# An antibody Fv on a RelE/ParE family toxin

The target is a type II toxin-antitoxin system RelE/ParE family toxin from Pseudomonadota, and the sequence shown may be one domain of it.

Target sequence: MKIVYLESAGDDLLWMRQYYESVFPEGRSRAQKQFHAVENLLLANPFIGHETHRKSVREFSIPKTPFSFIYRVWPERIEVLRVWDERQNRSILDD

Starting antibody Fv, heavy and light chains each numbered sequentially from their first residue: VH: EVQLVESGGGLVQPGGSLRLSCAASGFTLKEDSIHWVRQAPGKGLEWVAEFRPFIGNTYYADSVKGRFTISADTSKNTAYLQMNSLRAEDTAVYYCARSPHLFPFSLSTYDLDYWGQGTLVTVSS VL: DIQMTQSPSSLSASVGDRVTITCRASQSIYFFIAWYQQKPGKAPKLLIYSASILQSGVPSRFSGSRSGTDFTLTISSLQPEDFATYYCQQARSDYSTFGQGTKVEIK

The two are predicted to dock like this:
């Protein structure tokens, strides 16, 4: 089982990098630890995230960050569709 | 101020071993990745190895797998490259370089924002 | 196994010229590419990361762009200090590869 970040998450990853480099650098170390912990948790418990309005798509909040994994589960991999900043307009996500 | 200082280069015979050091200051190896990148005389850049923070994952170019080992001593804020079974084609200037290891860990970025000055390794008889 | 094909291998240009260097990735690397400048006897210097983001302290005459798997470094008006060798680097996976380099020389 592995985690794969899809191209649909690309701009989210870029924003997250810019956020912790420029906006909130003091939170970088904690966020790295939280992302690592959530990746391991998802690998051990793929269905722990709650279902969304979209079929087969789940969401799991990353503690102490504004970000959530938007993902789906395959037998051999977890596909991360978005790394969503929850401060954004959720109508963009539902489209 | 971020600084990286390589040491340990020199002349070694084929089949020999050498250990390079990369002393870091201005950041911690607990949080940022260290890479080794080499450049043979008159040639381009070749990525060699990475040490990632937290769980200490290591990654290697195919050309050095099984012969080179990257490690770190976080108490000394120093990374190492142990080079065994050296070959003539390993002759190069070896740079250590930092990547801000952001996220996610399964999708590391390799942008190397600070570099040392390099240390020369010559493998010849 | 991702190859980075950089072109041209060298070019001659005058101060004030617009210079364009390209890299093509053999597979999708999305925006995970960096560009470096290296002067003789010196370590490489990061110019651009994530395809188009300028590293702090790099002059605005440098820019990067992406079209699919094709990536471009542009120097809008070449300056005397820009004569150097430039490298692209793929930075997506748990290994990295550099392009072959482009030497920018005085015409």
């Amino acid at each position: 089982m592995k985690i794969v970040y899809l191209e649909s998450a690309g701009d989210d990853l870029l924003w997250m990098r810019q956020y912790y480099e420029s906006v909130f650098p003091e939170g970088r170390s904690r966020a790295q630890k939280q992302f690592h912990a959530v990746e391991n948790l998802l690998l051990a418990n793929p269905f722990i995230g709650h279902e969304t309005h979209r079929k087969s798509v789940r969401e799991f909040s990353i503690p102490k960050t504004p970000f959530s994994f938007i993902y789906r589960v395959w037998p051999e991999r977890i596909e991360v569709l978005r790394v969503w900043d929850e401060r954004q307009n959720r109508s963009i996500l539902d489209d | 101020e971020v600084q990286l200082v390589e040491s340990g280069g020199g002349l070694v015979q084929p089949g020999g071993s050498l250990r390079l050091s990369c002393a870091a200051s201005g950041f911690t190896l607990k949080e940022d990745s260290i890479h080794w990148v080499r450049q043979a005389p008159g040639k381009g850049l070749e990525w060699v190895a990475e040490f990632r923070p937290f769980i200490g994952n290591t990654y290697y170019a195919d050309s050095v797998k099984g012969r080179f080992t990257i490690s770190a001593d976080t108490s000394k804020n120093t990374a190492y490259l142990q080079m065994n079974s050296l070959r003539a084609e390993d002759t190069a200037v070896y740079y250590c370089a930092r990547s801000p290891h952001l996220f996610p860990f399964s999708l590391s970025t390799y942008d190397l924002d600070y570099w040392g000055q390099g240390t020369l390794v010559t493998v010849s008889s | 196994d991702i190859q980075m094909t950089q072109s041209p291998s060298s070019l001659s240009a005058s101060v004030g010229d617009r210079v364009t260097i390209t890299c093509r990735a053999s597979q999708s690397i999305y925006f995970f590419i960096a560009w470096y400048q290296q002067k003789p006897g010196k370590a490489p210097k990061l110019l651009i990361y994530s395809a188009s983001i300028l590293q702090s302290g790099v002059p605005s005459r440098f820019s990067g762009s992406r079209s699919g798997t094709d990536f471009t470094l542009t120097i809008s008006s070449l300056q005397p200090e820009d004569f150097a060798t430039y490298y692209c680097q793929q930075a997506r996976s748990d290994y990295s590869t550099f392009g072959q380099g482009t030497k920018v020389e005085i015409k």

Comparisons of binding here rest on how the interfaces look in predicted structures, so contacts and outcomes alike are computed, not measured.

## CDR-H3 and the light-chain framework

The first candidate carries heavy Phe103Thr/light Tyr49Glu. In the starting design, heavy Phe103, in CDR-H3, packs against target Met16, Tyr20, Ala31, Gln32 and Phe35. Light Tyr49, a framework residue, packs on target Arg17 and hydrogen-bonds to target Glu21. Set against the starting design, the predicted binding advantage lies with the starting design, which stays in place. Neither new side chain is positioned with confidence. Threonine brings polarity to a mostly hydrophobic patch, which may contribute, but the pair cannot be separated.

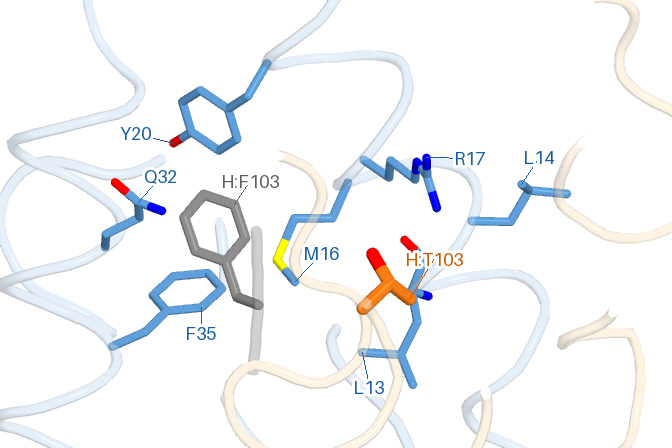
Heavy Phe103Thr laid onto the earlier design's pose, with the old side chain in gray, the new one in orange and target residues including Met16, Tyr20, Gln32 and Phe35 in blue. Each close-up shows one of several predicted models, with close polar atoms joined by dashes; a bond that most other predictions lack is treated as absent in the text.

Heavy Ser106Ile is a single substitution further along CDR-H3, where the serine hydrogen-bonds to target Glu39. The predicted affinity it confers roughly equals that of the best design so far, and the starting design is kept. The isoleucine packs on target Ile3 instead. A plausible reading is an even trade, with a polar contact given up for a hydrophobic one.

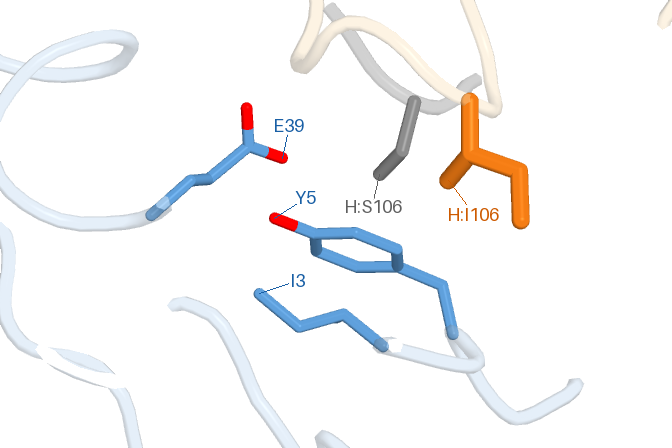
Heavy Ser106Ile beside target Ile3, Tyr5 and Glu39.

## CDR-L1 and CDR-H1

Light Phe31Tyr changes a CDR-L1 residue that packs on target Gly10 and Leu14. Adding it to the binder should, by prediction, make binding no different, so the starting design remains the reference. The model does not settle where the tyrosine sits. Tyrosine keeps the aromatic ring and adds only a hydroxyl, which would fit so small an effect.

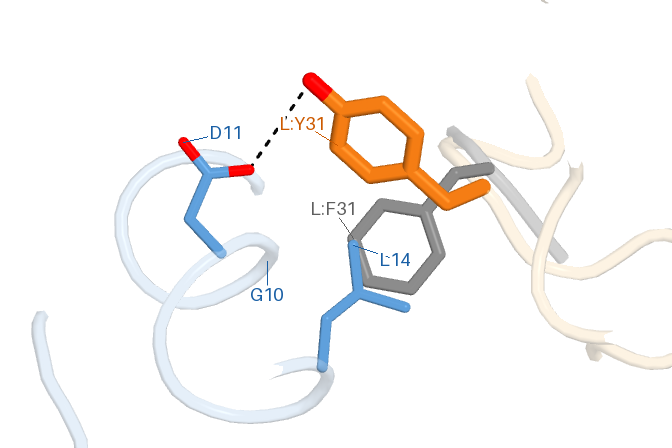
Light Phe31Tyr beside target Gly10, Asp11 and Leu14.

Heavy Asp32Gly/heavy Phe103Leu pairs a CDR-H1 substitution with one in CDR-H3. Heavy Asp32 forms a salt bridge with target Arg28, while heavy Phe103 covers the patch from target Met16 to Phe35 described above. Carrying both, the candidate is predicted to be no different a binder from the best design so far, and it is not carried forward. Gly32 makes no lasting contact with the target, and Leu103 packs only on target Leu13. On contacts alone a loss would be expected, so they do not explain the tie.

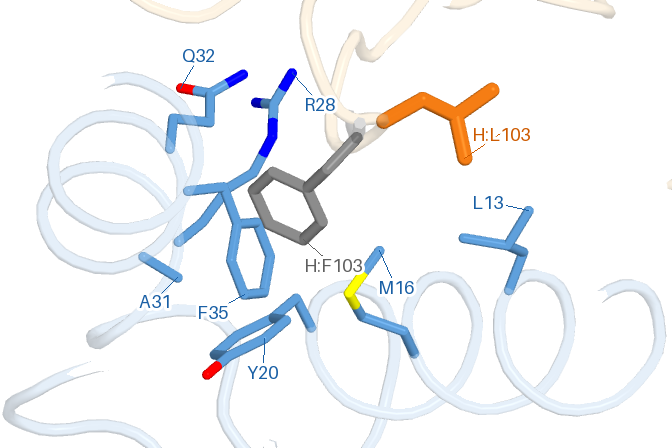
Heavy Phe103Leu beside target Leu13, Met16, Tyr20, Ala31, Gln32 and Phe35.

Light Tyr30His returns to CDR-L1. The tyrosine packs on target Glu7 and Gly10, and its side chain hydrogen-bonds to the backbone of Glu7. With this substitution made, binding to the target is predicted to be comparable, and the starting design stays. The histidine still packs on target Glu7 and Gly10 and still hydrogen-bonds to Glu7. Like tyrosine, it is a ring that can hydrogen-bond, which probably accounts for the similar result.

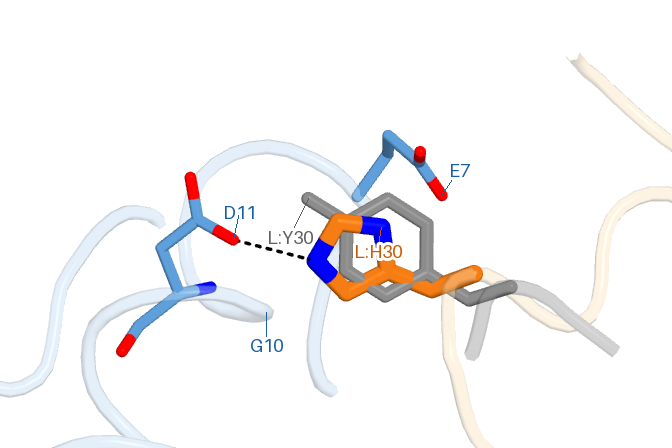
Light Tyr30His beside target Glu7, Gly10 and Asp11.

## CDR-H3 from end to end

Heavy Phe103Ile/light Tyr49Trp revisits two positions: the phenylalanine over target Met16, Tyr20, Ala31, Gln32 and Phe35, and the framework tyrosine that meets target Arg17 and Glu21. Against the best design so far, predicted binding is a tie, and nothing is carried forward. Neither new side chain has a reliable position in the model. Both positions keep a bulky, largely nonpolar side chain, which may be why little changes.

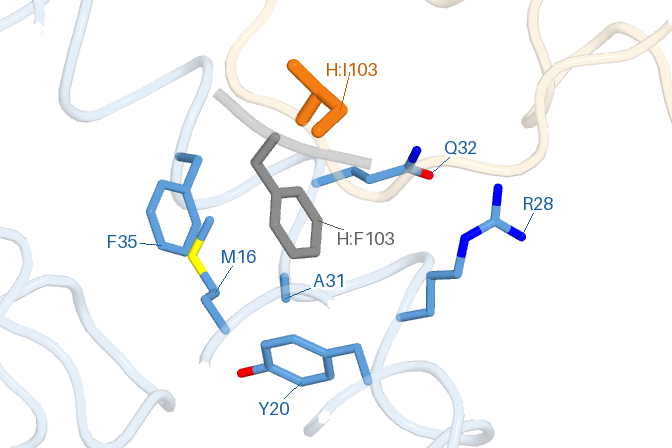
Heavy Phe103Ile beside target Met16, Tyr20, Ala31, Gln32 and Phe35.

Heavy Phe103Val/heavy Asp111Ala again replaces the phenylalanine on the Met16 to Phe35 patch, this time together with an aspartate near the end of CDR-H3 that forms a salt bridge with target Arg17. The predicted affinity this pair confers trails that of the best design so far, and the starting design is retained. The model is unsure of both new side chains. Alanine has no charge to offer Arg17, a likely part of the loss, though valine's share is unknown.

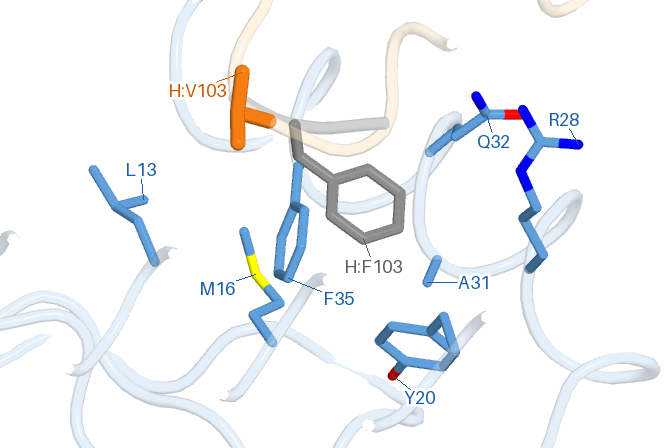
Heavy Phe103Val beside target Leu13, Met16, Tyr20, Ala31, Gln32 and Phe35.

Heavy Pro100Glu lies near the start of CDR-H3, where the proline makes only slight contact with target Arg17, Glu21 and Arg28. Adding the glutamate should make binding weaker, according to the prediction, and the starting design holds its place. The new side chain has no dependable position. Its negative charge may be unwelcome near target Glu21, but two arginines are also close, so this reason is tentative.

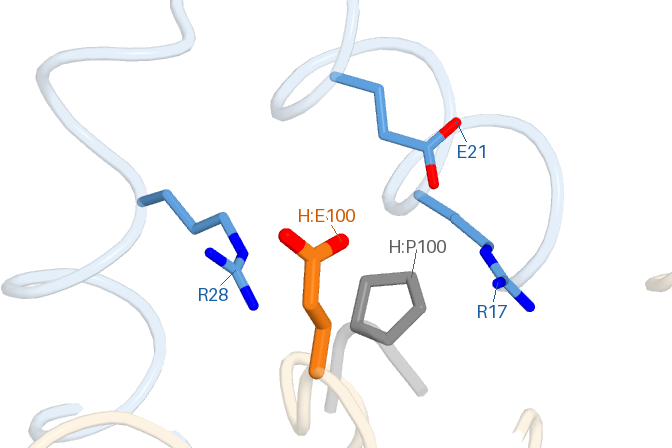
Heavy Pro100Glu beside target Arg17, Glu21 and Arg28.

Heavy Phe103Pro tests the same central position on its own, replacing the aromatic ring that packs on target Met16, Tyr20, Ala31, Gln32 and Phe35. Carrying it, the candidate is predicted to be a stronger binder than the best design so far, and it becomes the new reference. The proline still packs on target Met16, Tyr20 and Phe35. Elsewhere, the side chain of light Tyr30 now hydrogen-bonds to the backbone of target Tyr5, and light Phe31 also packs on target Leu13. Proline's compact, rigid ring may suit this stretch of the loop better than a large flat one.

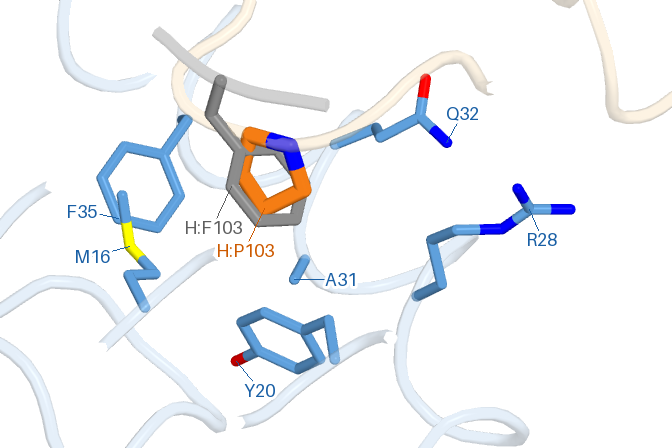
Heavy Phe103Pro beside target Met16, Tyr20, Ala31, Gln32 and Phe35.

Heavy Pro100Asp/heavy Phe105Gly is built on the Pro103 design. Heavy Pro100 touches target Arg17, Glu21 and Arg28 only lightly, whereas heavy Phe105 packs on target His36. With both substitutions made, binding to the target is predicted to be far poorer, and the Pro103 design stays. Neither new residue is placed with confidence. Glycine has no side chain with which to replace the phenylalanine's packing, a probable contributor, although the aspartate may also do harm.

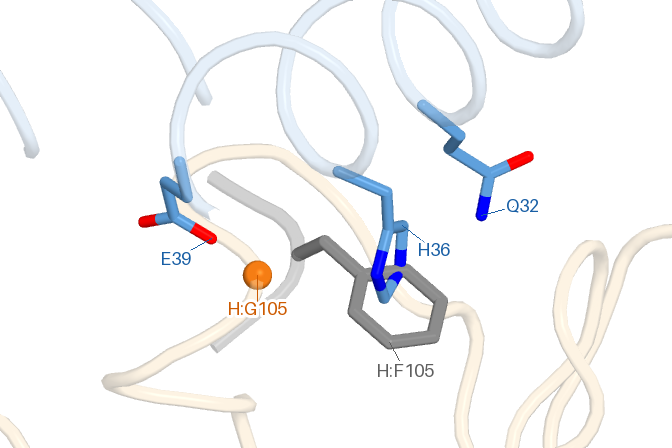
Heavy Phe105Gly beside target Gln32, His36 and Glu39.

## The light chain and its neighbors in CDR-H3

Light Tyr30Lys/light Ile53Val alters CDR-L1 and CDR-L2. Light Tyr30 now packs on target Tyr5, Leu6 and Glu7 as well as hydrogen-bonding to the backbone of Tyr5, while light Ile53 only grazes target Leu14 and Gln18. In predicted binding, the advantage goes to the best design so far, which is unchanged. The model fixes neither new side chain. Lysine lacks the aromatic ring that packed here, the likelier source of the loss, since valine differs little from isoleucine.

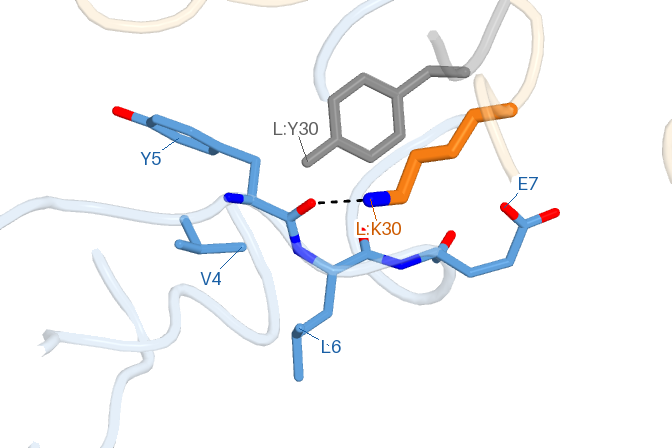
Light Tyr30Lys beside target Val4, Tyr5, Leu6 and Glu7.

Heavy Leu102Phe/light Ala51Thr joins a CDR-H3 substitution to one in CDR-L2. Heavy Leu102 packs on target Arg17, Glu21 and Arg28; light Ala51 has no lasting contact with the target. The predicted affinity of this candidate exceeds that of the best design so far, and both substitutions are carried forward. Phe102 keeps the leucine's contacts, adds packing on target Tyr20, and gains a hydrogen bond from its own backbone to target Gln32. Heavy Pro103 also packs on Gln32. Thr51 still lacks a lasting contact, so the larger aromatic side chain is the more visible explanation, though the two were not tested apart.

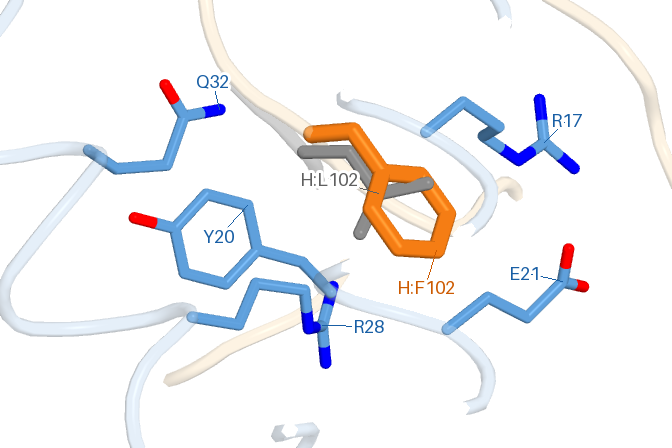
Heavy Leu102Phe beside target Arg17, Tyr20, Glu21, Arg28 and Gln32.

## The center of CDR-H3

Heavy His101Leu/heavy Pro103Leu changes the residues on either side of Phe102. Heavy His101 packs on target Gln32 and hydrogen-bonds to it through both backbone and side chain; heavy Pro103 packs on target Met16, Tyr20, Ala31, Gln32 and Phe35. Adding the two leucines should make binding weaker, the prediction runs, and the design with Phe102 and Pro103 is kept. Leu101 retains the backbone hydrogen bond and the packing, but Leu103 has only slight contact with target Leu13 and Met16. Heavy Phe102 loses its packing on Tyr20 and its backbone bond to Gln32, and light Phe31 loses Leu13, while heavy Leu107 gains it. Leucine cannot replace the histidine's side-chain hydrogen bond, which may be part of the cost.

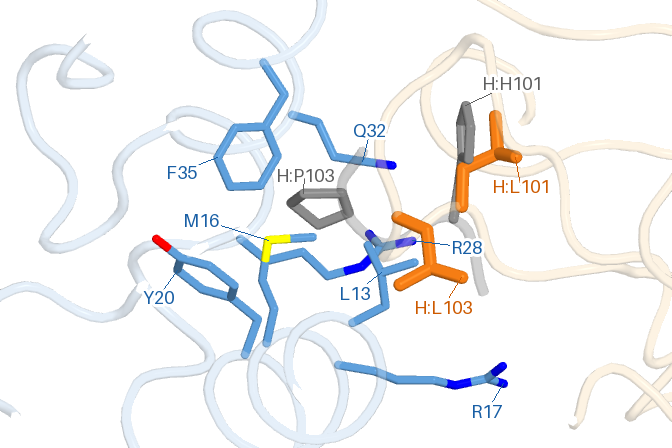
Heavy His101Leu and heavy Pro103Leu beside target Leu13, Met16, Tyr20, Gln32 and Phe35.

Heavy Pro104Phe replaces the neighboring proline, which packs on target Tyr5, Leu13 and Phe35. Carrying it, the candidate is predicted to be a much weaker binder than the best design so far, which remains in place. The phenylalanine has no trustworthy position. It is considerably larger than proline, and the space here may not admit it.

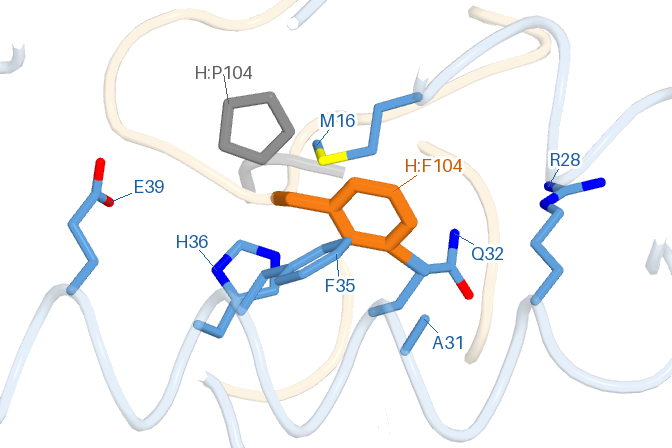
Heavy Pro104Phe beside target Met16, Ala31, Gln32, Phe35, His36 and Glu39.

Heavy Pro100Gln/heavy Ser106Ile combines two CDR-H3 positions. Heavy Pro100 lightly touches target Arg17 and Arg28, and heavy Ser106 hydrogen-bonds to target Glu39 through both backbone and side chain. With these made, binding to the target is predicted to be far better, and both are carried forward. Gln100 makes only slight contact with Arg28. Ile106 packs on target Ile3 and Glu39 and keeps the backbone hydrogen bond; heavy Phe105 adds another from its backbone to Glu39, and light Ser28 hydrogen-bonds to target Glu7. Hydrophobic packing on Ile3 may help, but Ser106Ile alone made no difference in the starting design, so the size of the gain is not explained.

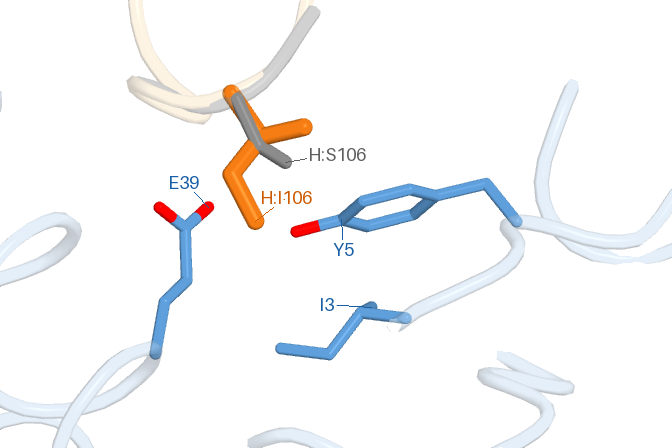
Heavy Ser106Ile, in the candidate that also carries Pro100Gln, beside target Ile3, Tyr5 and Glu39.

Heavy Pro103Phe restores the starting residue at this position within the improved design, where the proline packs on target Met16, Tyr20, Ala31, Gln32 and Phe35. In predicted binding, the advantage is strongly with the best design so far, and the proline stays. The phenylalanine is not confidently placed. As before, the compact, rigid proline seems the better match for this part of the loop.

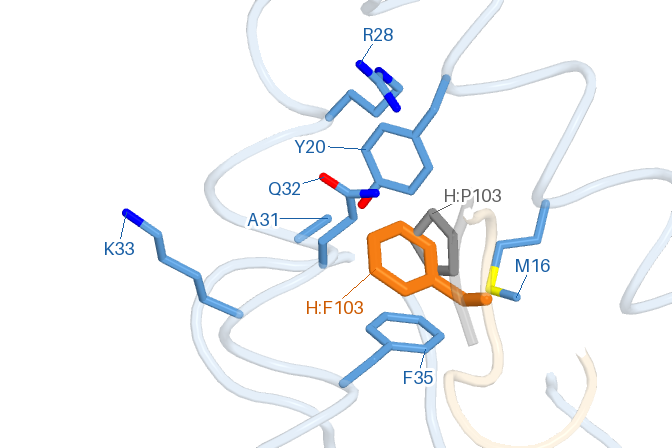
Heavy Pro103Phe beside target Met16, Tyr20, Ala31, Gln32, Lys33 and Phe35.

## The final complex

The overall best design carries heavy Pro100Gln/Leu102Phe/Phe103Pro/Ser106Ile and light Ala51Thr. It is predicted to bind far better than the starting design, with moderate confidence in its modelled interface.

Final antibody Fv, heavy and light chains: VH: EVQLVESGGGLVQPGGSLRLSCAASGFTLKEDSIHWVRQAPGKGLEWVAEFRPFIGNTYYADSVKGRFTISADTSKNTAYLQMNSLRAEDTAVYYCARSQHFPPFILSTYDLDYWGQGTLVTVSS VL: DIQMTQSPSSLSASVGDRVTITCRASQSIYFFIAWYQQKPGKAPKLLIYSTSILQSGVPSRFSGSRSGTDFTLTISSLQPEDFATYYCQQARSDYSTFGQGTKVEIK

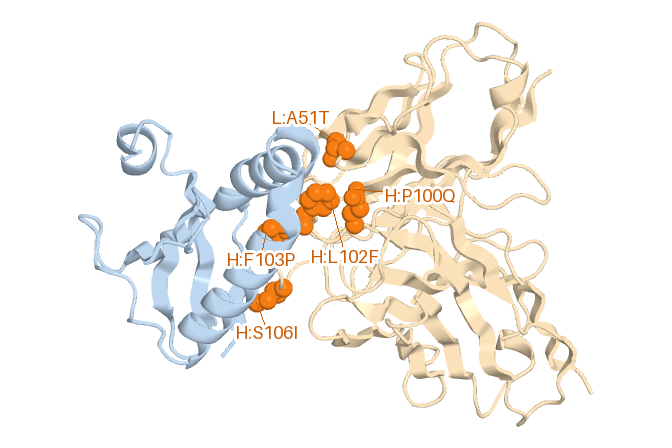
The whole final complex, with the target in pale blue, the binder in pale orange and the side chains that differ from the start as orange spheres.

## What this target wants from a binder

The predictions favor a CDR-H3 that carries most of the interface. Heavy 103 should be proline, the clearest lesson, since exchanges between proline and phenylalanine were tested alone in both directions. Heavy 104 should also stay proline, as phenylalanine there is costly. An aromatic residue looks best at heavy 102, against target Arg17, Tyr20, Glu21 and Arg28, and at heavy 105, against His36, though both lessons come from paired substitutions. Heavy 106 suits isoleucine near target Ile3, with a benefit that appears only alongside Gln100.

Around this core, heavy Asp111 is worth keeping opposite target Arg17. Light 30 favors tyrosine, with histidine tolerated in the starting design, and light 31 accepts phenylalanine or tyrosine. Light 49 seems to want an aromatic residue. Heavy Asp32 pairs with target Arg28, but its importance is unsettled.

What to avoid is an acidic residue at heavy 100, glycine at heavy 105 and bulky replacements for the prolines at heavy 103 and 104. Lysine at light 30 and glutamate at light 49 also look unfavorable, with the doubt that each was tested only in a pair.